The target is a DUF739 family protein from Vagococcus carniphilus.

Target sequence: MDSEYIFDYRMLRGRIKEVIGAERNLAKEIGISKTAMSNKLNNRSFFNPVEIIKIKELLDIPDKEVSIYFFNQKIRKTERDVQTVH

Starting minibinder sequence: MKKLSKKERIKKKWKKLKKNLKKNFKKAGKIDFSKYFGDIDDIDDIDDESELKNYLSNIIMKVQKYFRDPKLRKYFTPEFIEELLEIYLEAFSQ

Folding the sequences together gives this model.
Amino acid sequence: MDSEYIFDYRMLRGRIKEVIGAERNLAKEIGISKTAMSNKLNNRSFFNPVEIIKIKELLDIPDKEVSIYFFNQKIRKTERDVQTVH
Amino acid sequence: MKKLSKKERIKKKWKKLKKNLKKNFKKAGKIDFSKYFGDIDDIDDIDDESELKNYLSNIIMKVQKYFRDPKLRKYFTPEFIEELLEIYLEAFSQ
């Protein structure tokens, strides 16, 4: 429930910093608010398919890599709950 | 040599992918495919390229939503996601 499977955006966040500097800059370029961008990157809402196209073009993401940036599957841990290393 | 148009290739690939997904829902999961995808139109009824893009967008949005359901998520494998995205991105290619 609270720790359900969600999209892992760590690679996308890194690419954003590398190419355009900040998440707010990306929000501006694709025409959404800073709050909307934050909600998407924190899995409170989804990137719609048109937004994915715009972002991949702005960040020079090859078609073959779109899935690893936007559909990377990972179980979300609670923010301070670091499970022990096995 | 037989040449398929872009639109014909997209439709053929989606029909094959849909058929495989439906088969997996029915056999392994006992999940009623029409409950989750029964409201989508037959892709063969889509003639306009703009409509085709919207059709595929709706499918991706459904998959995004259903991906969070633990009961359904295992049917949306990385391979399925990659194939669906290839079909979608092909619709935007020239």
């Amino acid at each position: 429930m609270d720790s359900e499977y969600i999209f892992d955006y760590r690679m996308l966040r890194g690419r954003i910093k590398e190419v355009i500097g900040a998440e707010r800059n990306l929000a501006k370029e694709i025409g959404i608010s800073k709050t909307a961008m934050s909600n998407k990157l924190n899995n409170r809402s989804f990137f719609n398919p048109v937004e994915i196209i715009k972002i991949k073009e702005l960040l020079d993401i090859p078609d073959k890599e779109v899935s690893i940036y936007f559909f990377n599957q990972k179980i979300r841990k609670t923010e301070r709950d670091v499970q022990t290393v096995h | 040599m037989k040449k398929l148009s872009k639109k014909e290739r997209i439709k053929k690939k989606w029909k094959k992918l849909k058929k495989n997904l439906k088969k997996n829902f029915k056999k392994a999961g006992k999940i009623d495919f029409s409950k989750y995808f029964g409201d989508i139109d037959d892709i063969d009824d889509i003639d306009d390229e703009s409509e085709l893009k919207n059709y595929l967008s709706n499918i991706i949005m459904k998959v995004q939503k259903y991906f969070r359901d633990p009961k359904l998520r295992k049917y949306f494998t990385p391979e399925f996601i990659e194939e669906l995205l290839e079909i979608y991105l092909e619709a935007f290619s020239q």

Nothing here has been measured in the lab: the structures and all effects on binding are a model's predictions.

We begin with L89->F, in helix 4 of the binder, and the mutation is computed to be favorable. The leucine rests against I53 and D63 of the target. Phenylalanine keeps those partners and also reaches the target's K56 and V66, so the larger ring probably fills the space between these helical residues more fully. Elsewhere, binder R68 gains a hydrogen bond to the backbone of target Y5, while binder Y88 loses its bond to the backbone of target P49. We carry F89 into the baseline, the running best against which each step is judged.

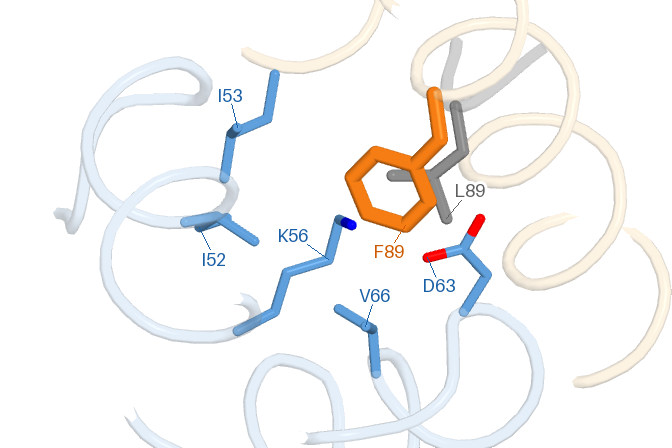
L89->F beside target I53, K56, D63 and V66, with the old side chain in gray, the new one in orange and the target's residues in blue. These views use one predicted model apiece and draw its polar contacts as dashes; the text follows the consensus of the predictions, so the two can differ.

Next, F67->M and R68->K come together in binder helix 3, and they give a better predicted binder. Methionine lies against target F7, F71 and Q73, as the phenylalanine did, and adds a backbone hydrogen bond to that Q73. Lysine stays on target F46, still near the like charge of target R76, but gives up arginine's contact with F7 and its bond to the Y5 backbone. Binder R73 also stops packing against target Q73. Perhaps the flexible methionine lets the backbone settle closer, though this step alone cannot separate the mutations. Both join the baseline.

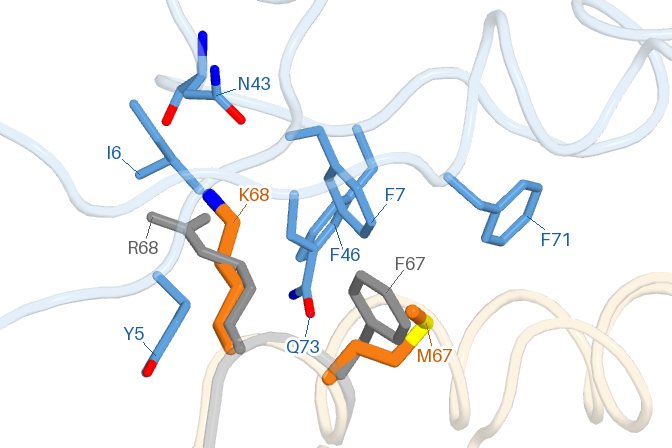
F67->M and R68->K, with target Y5, F7, F46, F71 and Q73.

With E82->D, in helix 4, predicted binding is about the same. Glutamate only grazes target S67, whereas the shorter aspartate hydrogen-bonds to it. A polar group gives up water to form such a bond, which may be why there is no net gain. We keep E82.

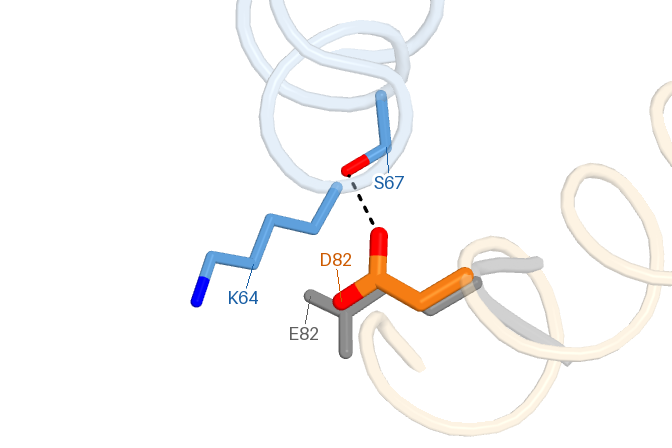
E82->D near target K64 and S67.

Its neighbor in the helix changes in I81->V, which is computed to be neutral. Both side chains sit against target F71. Valine is a carbon smaller but still branched and hydrophobic, and that seems enough for this aromatic partner. The baseline retains isoleucine.

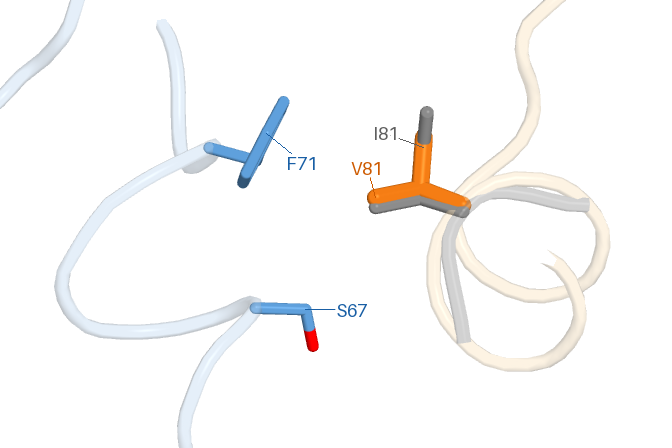
I81->V with target S67 and F71.

Now we move to a binder loop for R73->Q, and the predicted binder is neither better nor poorer. Arginine lies along target Y5 and hydrogen-bonds to the target's own Q73. The new glutamine does the same and packs against that residue too. This suggests that a long polar side chain can serve here without a positive charge. Binder R73 stays.

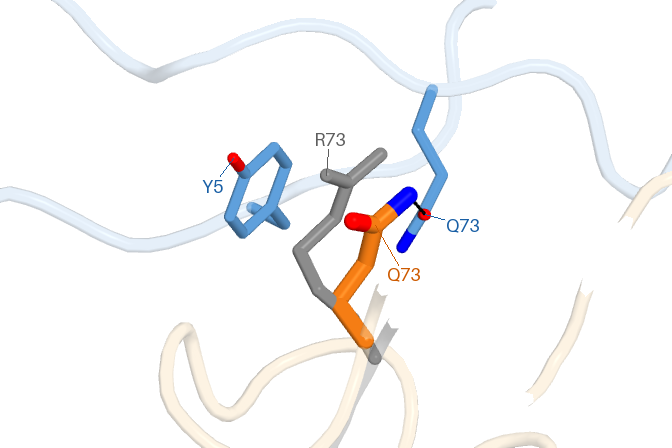
Binder R73->Q beside the target's Y5 and Q73.

Back in helix 3, K68->R restores the starting residue, with little computed effect. Either side chain touches target F46 and sits near target R76, and arginine adds a hydrogen bond to the backbone of target N43. Notice what this says about the earlier pair: with M67 present, lysine and arginine fare alike, so that gain probably came from F67->M. We continue with K68.

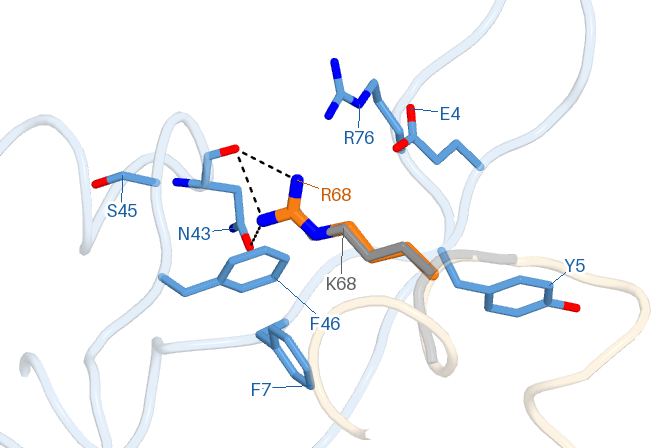
K68->R among target residues including N43, F46 and R76.

The mutation Y88->W, in helix 4, is computed to be unfavorable. Tyrosine covers P49 and I53 on a target helix, and tryptophan touches both and extends to I52. The contacts alone do not explain the loss. The bulkier ring may fit this surface less comfortably, or the tyrosine hydroxyl may be missed. Y88 remains in the baseline.

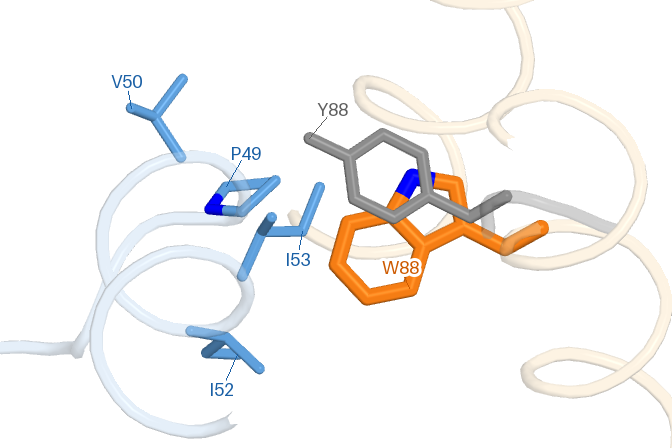
Y88->W against target P49, V50, I52 and I53.

A turn further along, F92->M yields a comparable predicted binder. Methionine takes over the ring's contact with target I53. Apparently this spot accepts a sizeable hydrophobic side chain whether or not it is aromatic. We leave F92 in place.

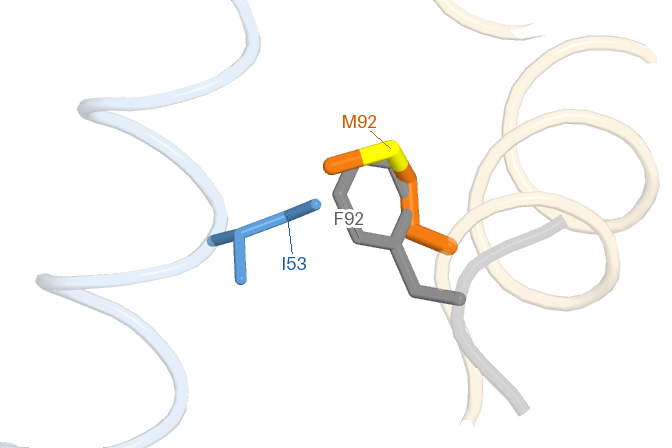
F92->M next to target I53.

Then comes K53->R, in binder helix 3, and it is computed to make no real difference. Neither residue has a lasting contact with the target, and the positive charge is preserved, so the target presumably sees much the same binder. The mutation is not carried forward.

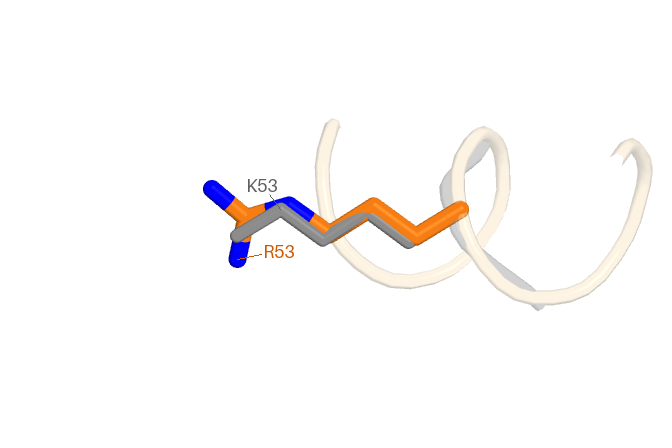
Binder K53->R, with no target residue near enough to draw.

In the same helix, S57->E leaves predicted binding essentially where it was. Serine touches target P49, and so does glutamate. Proline offers the acid no charged partner, so the extra length and charge may simply point toward solvent. The baseline keeps serine.

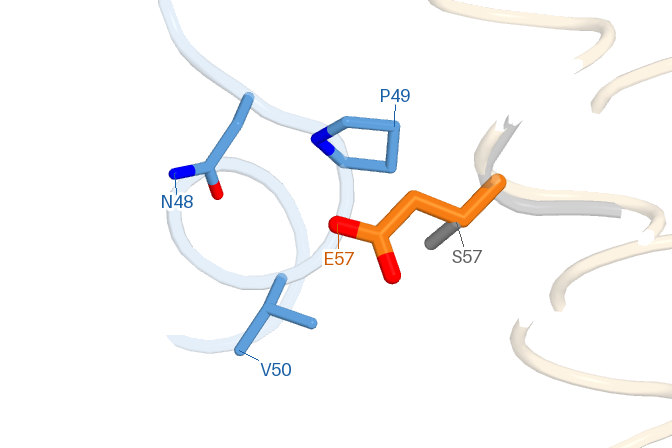
S57->E by target N48, P49 and V50.

Over in helix 1, K16->I comes out neutral in the prediction. Trading a charged side chain for a hydrophobic one is a big chemical change, but neither engages the target in any steady way, which likely explains the indifference. K16 is retained.

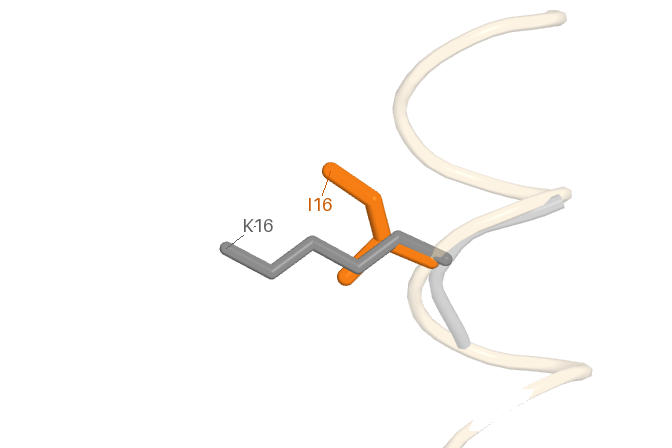
K16->I, with the target too distant for any of its residues to be drawn.

The next step pairs K68->Q in helix 3 with F89->W in helix 4, and the result is a far poorer predicted binder. Glutamine still touches target F46 and removes the like-charge pairing with target R76. Tryptophan holds on to target D63 but loses I53, K56 and V66. It is plausible that the larger ring cannot sit where phenylalanine does, leaving that hydrophobic surface uncovered. However, neither mutation is tested alone, and losing the positive charge at binder position 68 could also matter. Both are dropped.

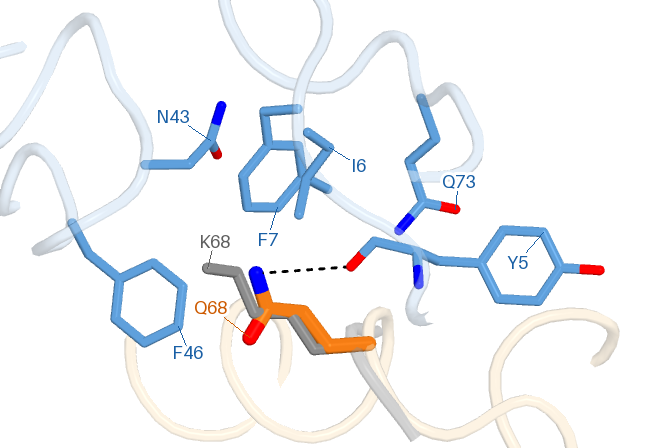
The K68->Q mutation of this pair, with target Y5, F7, N43 and F46.

Combining S57->E in helix 3 with E82->D in helix 4 is computed to be neutral. Each behaves as it did alone: the glutamate touches target P49 as serine did, and the aspartate turns a glancing contact with target S67 into a hydrogen bond. There is no sign that they reinforce each other, and the baseline is unchanged.

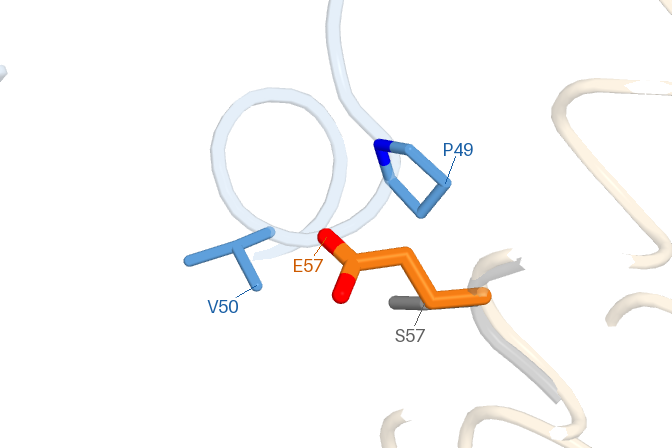
The S57->E mutation of this pair, with target P49 and V50.

Reversing a charge in helix 4 with E82->R gives a similar predicted binder. Where glutamate brushed target S67, arginine leans on target K64, and binder I81 picks up a contact with S67. Since glutamate, aspartate and arginine all fare alike, charge seems to matter little at this position. E82 stays.

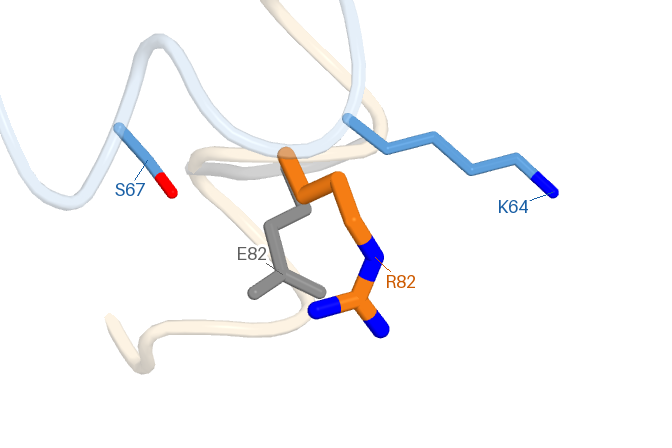
E82->R alongside target K64 and S67.

In the loop after helix 3, P70->H has no appreciable effect on computed binding. Proline just skims target S3, and histidine skims S3, E4 and Y5. These contacts near the target's N-terminus are probably too light to add much, and we stay with proline.

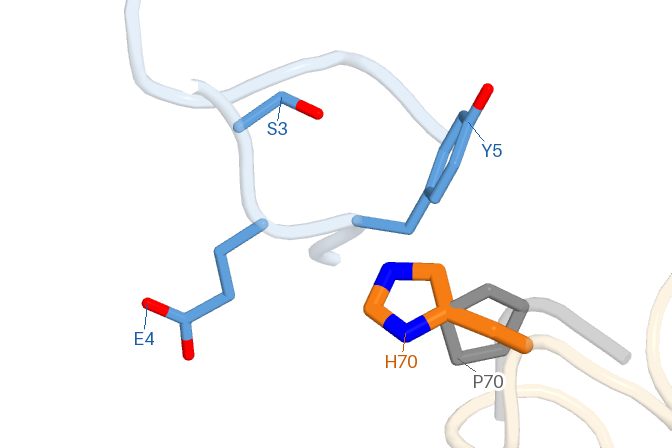
P70->H near target S3, E4 and Y5.

Returning to helix 3, K68->E is computed to be strongly unfavorable. You might expect an acid to help, since the lysine sits near the positive R76 of the target. Instead, glutamate loses target F46 and finds no stable partner, and the binder shifts on the target. Binder M67 loses both its contact with target F71 and its backbone hydrogen bond to target Q73, while binder R73 comes off target Y5. One reading is that the aromatic F46 suits a long, positive side chain, can still contact a neutral glutamine, and is a poor neighbor for a carboxylate. We keep K68.

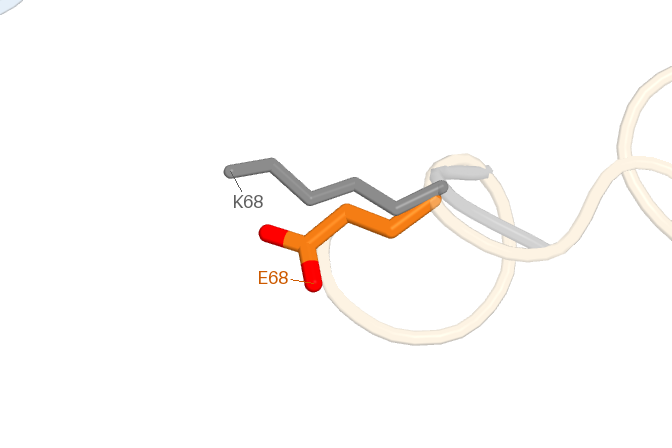
K68->E, with the old binder overlaid on the new pose and no target residue close enough to draw.

The best design therefore carries F67->M, R68->K and L89->F. It is a far better predicted binder than the starting design, and its interface is modelled with confidence.

Final sequence: MKKLSKKERIKKKWKKLKKNLKKNFKKAGKIDFSKYFGDIDDIDDIDDESELKNYLSNIIMKVQKYMKDPKLRKYFTPEFIEELLEIYFEAFSQ

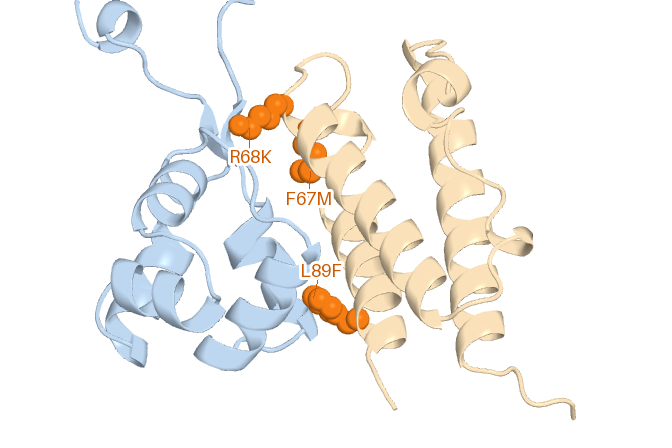
The whole final complex, with the target in pale blue, the binder in pale orange and the side chains that differ from the start as orange spheres.

So what does this target want? The predictions favor a largely hydrophobic face built from binder helices 3 and 4. On helix 4, they favor phenylalanine at 89, spanning target I53, K56, D63 and V66, and tyrosine at 88, over target P49 and I53. Binder L85, never varied here, lies on target V66, S67 and F71. Position 81 takes isoleucine or valine against target F71, and position 92 takes phenylalanine or methionine against target I53.

On helix 3, binder S57, I60 and M61 gather around target P49. Binder Q64 sits among target F7, F46 and F71 and hydrogen-bonds to the backbone of F47, though like I60 and M61 it is never mutated. The predictions appear to favor methionine at binder position 67, against target F7, F71 and Q73, with lysine or arginine at 68 against target F46. In the binder loop, arginine or glutamine at 73 can touch target Y5 and hydrogen-bond to target Q73.

The predictions argue against glutamate at binder position 68, despite the target arginine nearby, and against tryptophan at 88. They also disfavor tryptophan at 89 together with glutamine at 68. The mutations tried at binder positions 16, 53, 57, 70 and 82 change little, even when they add a hydrogen bond, so the predicted gains seem to lie in fitting side chains to the target's hydrophobic and aromatic patches.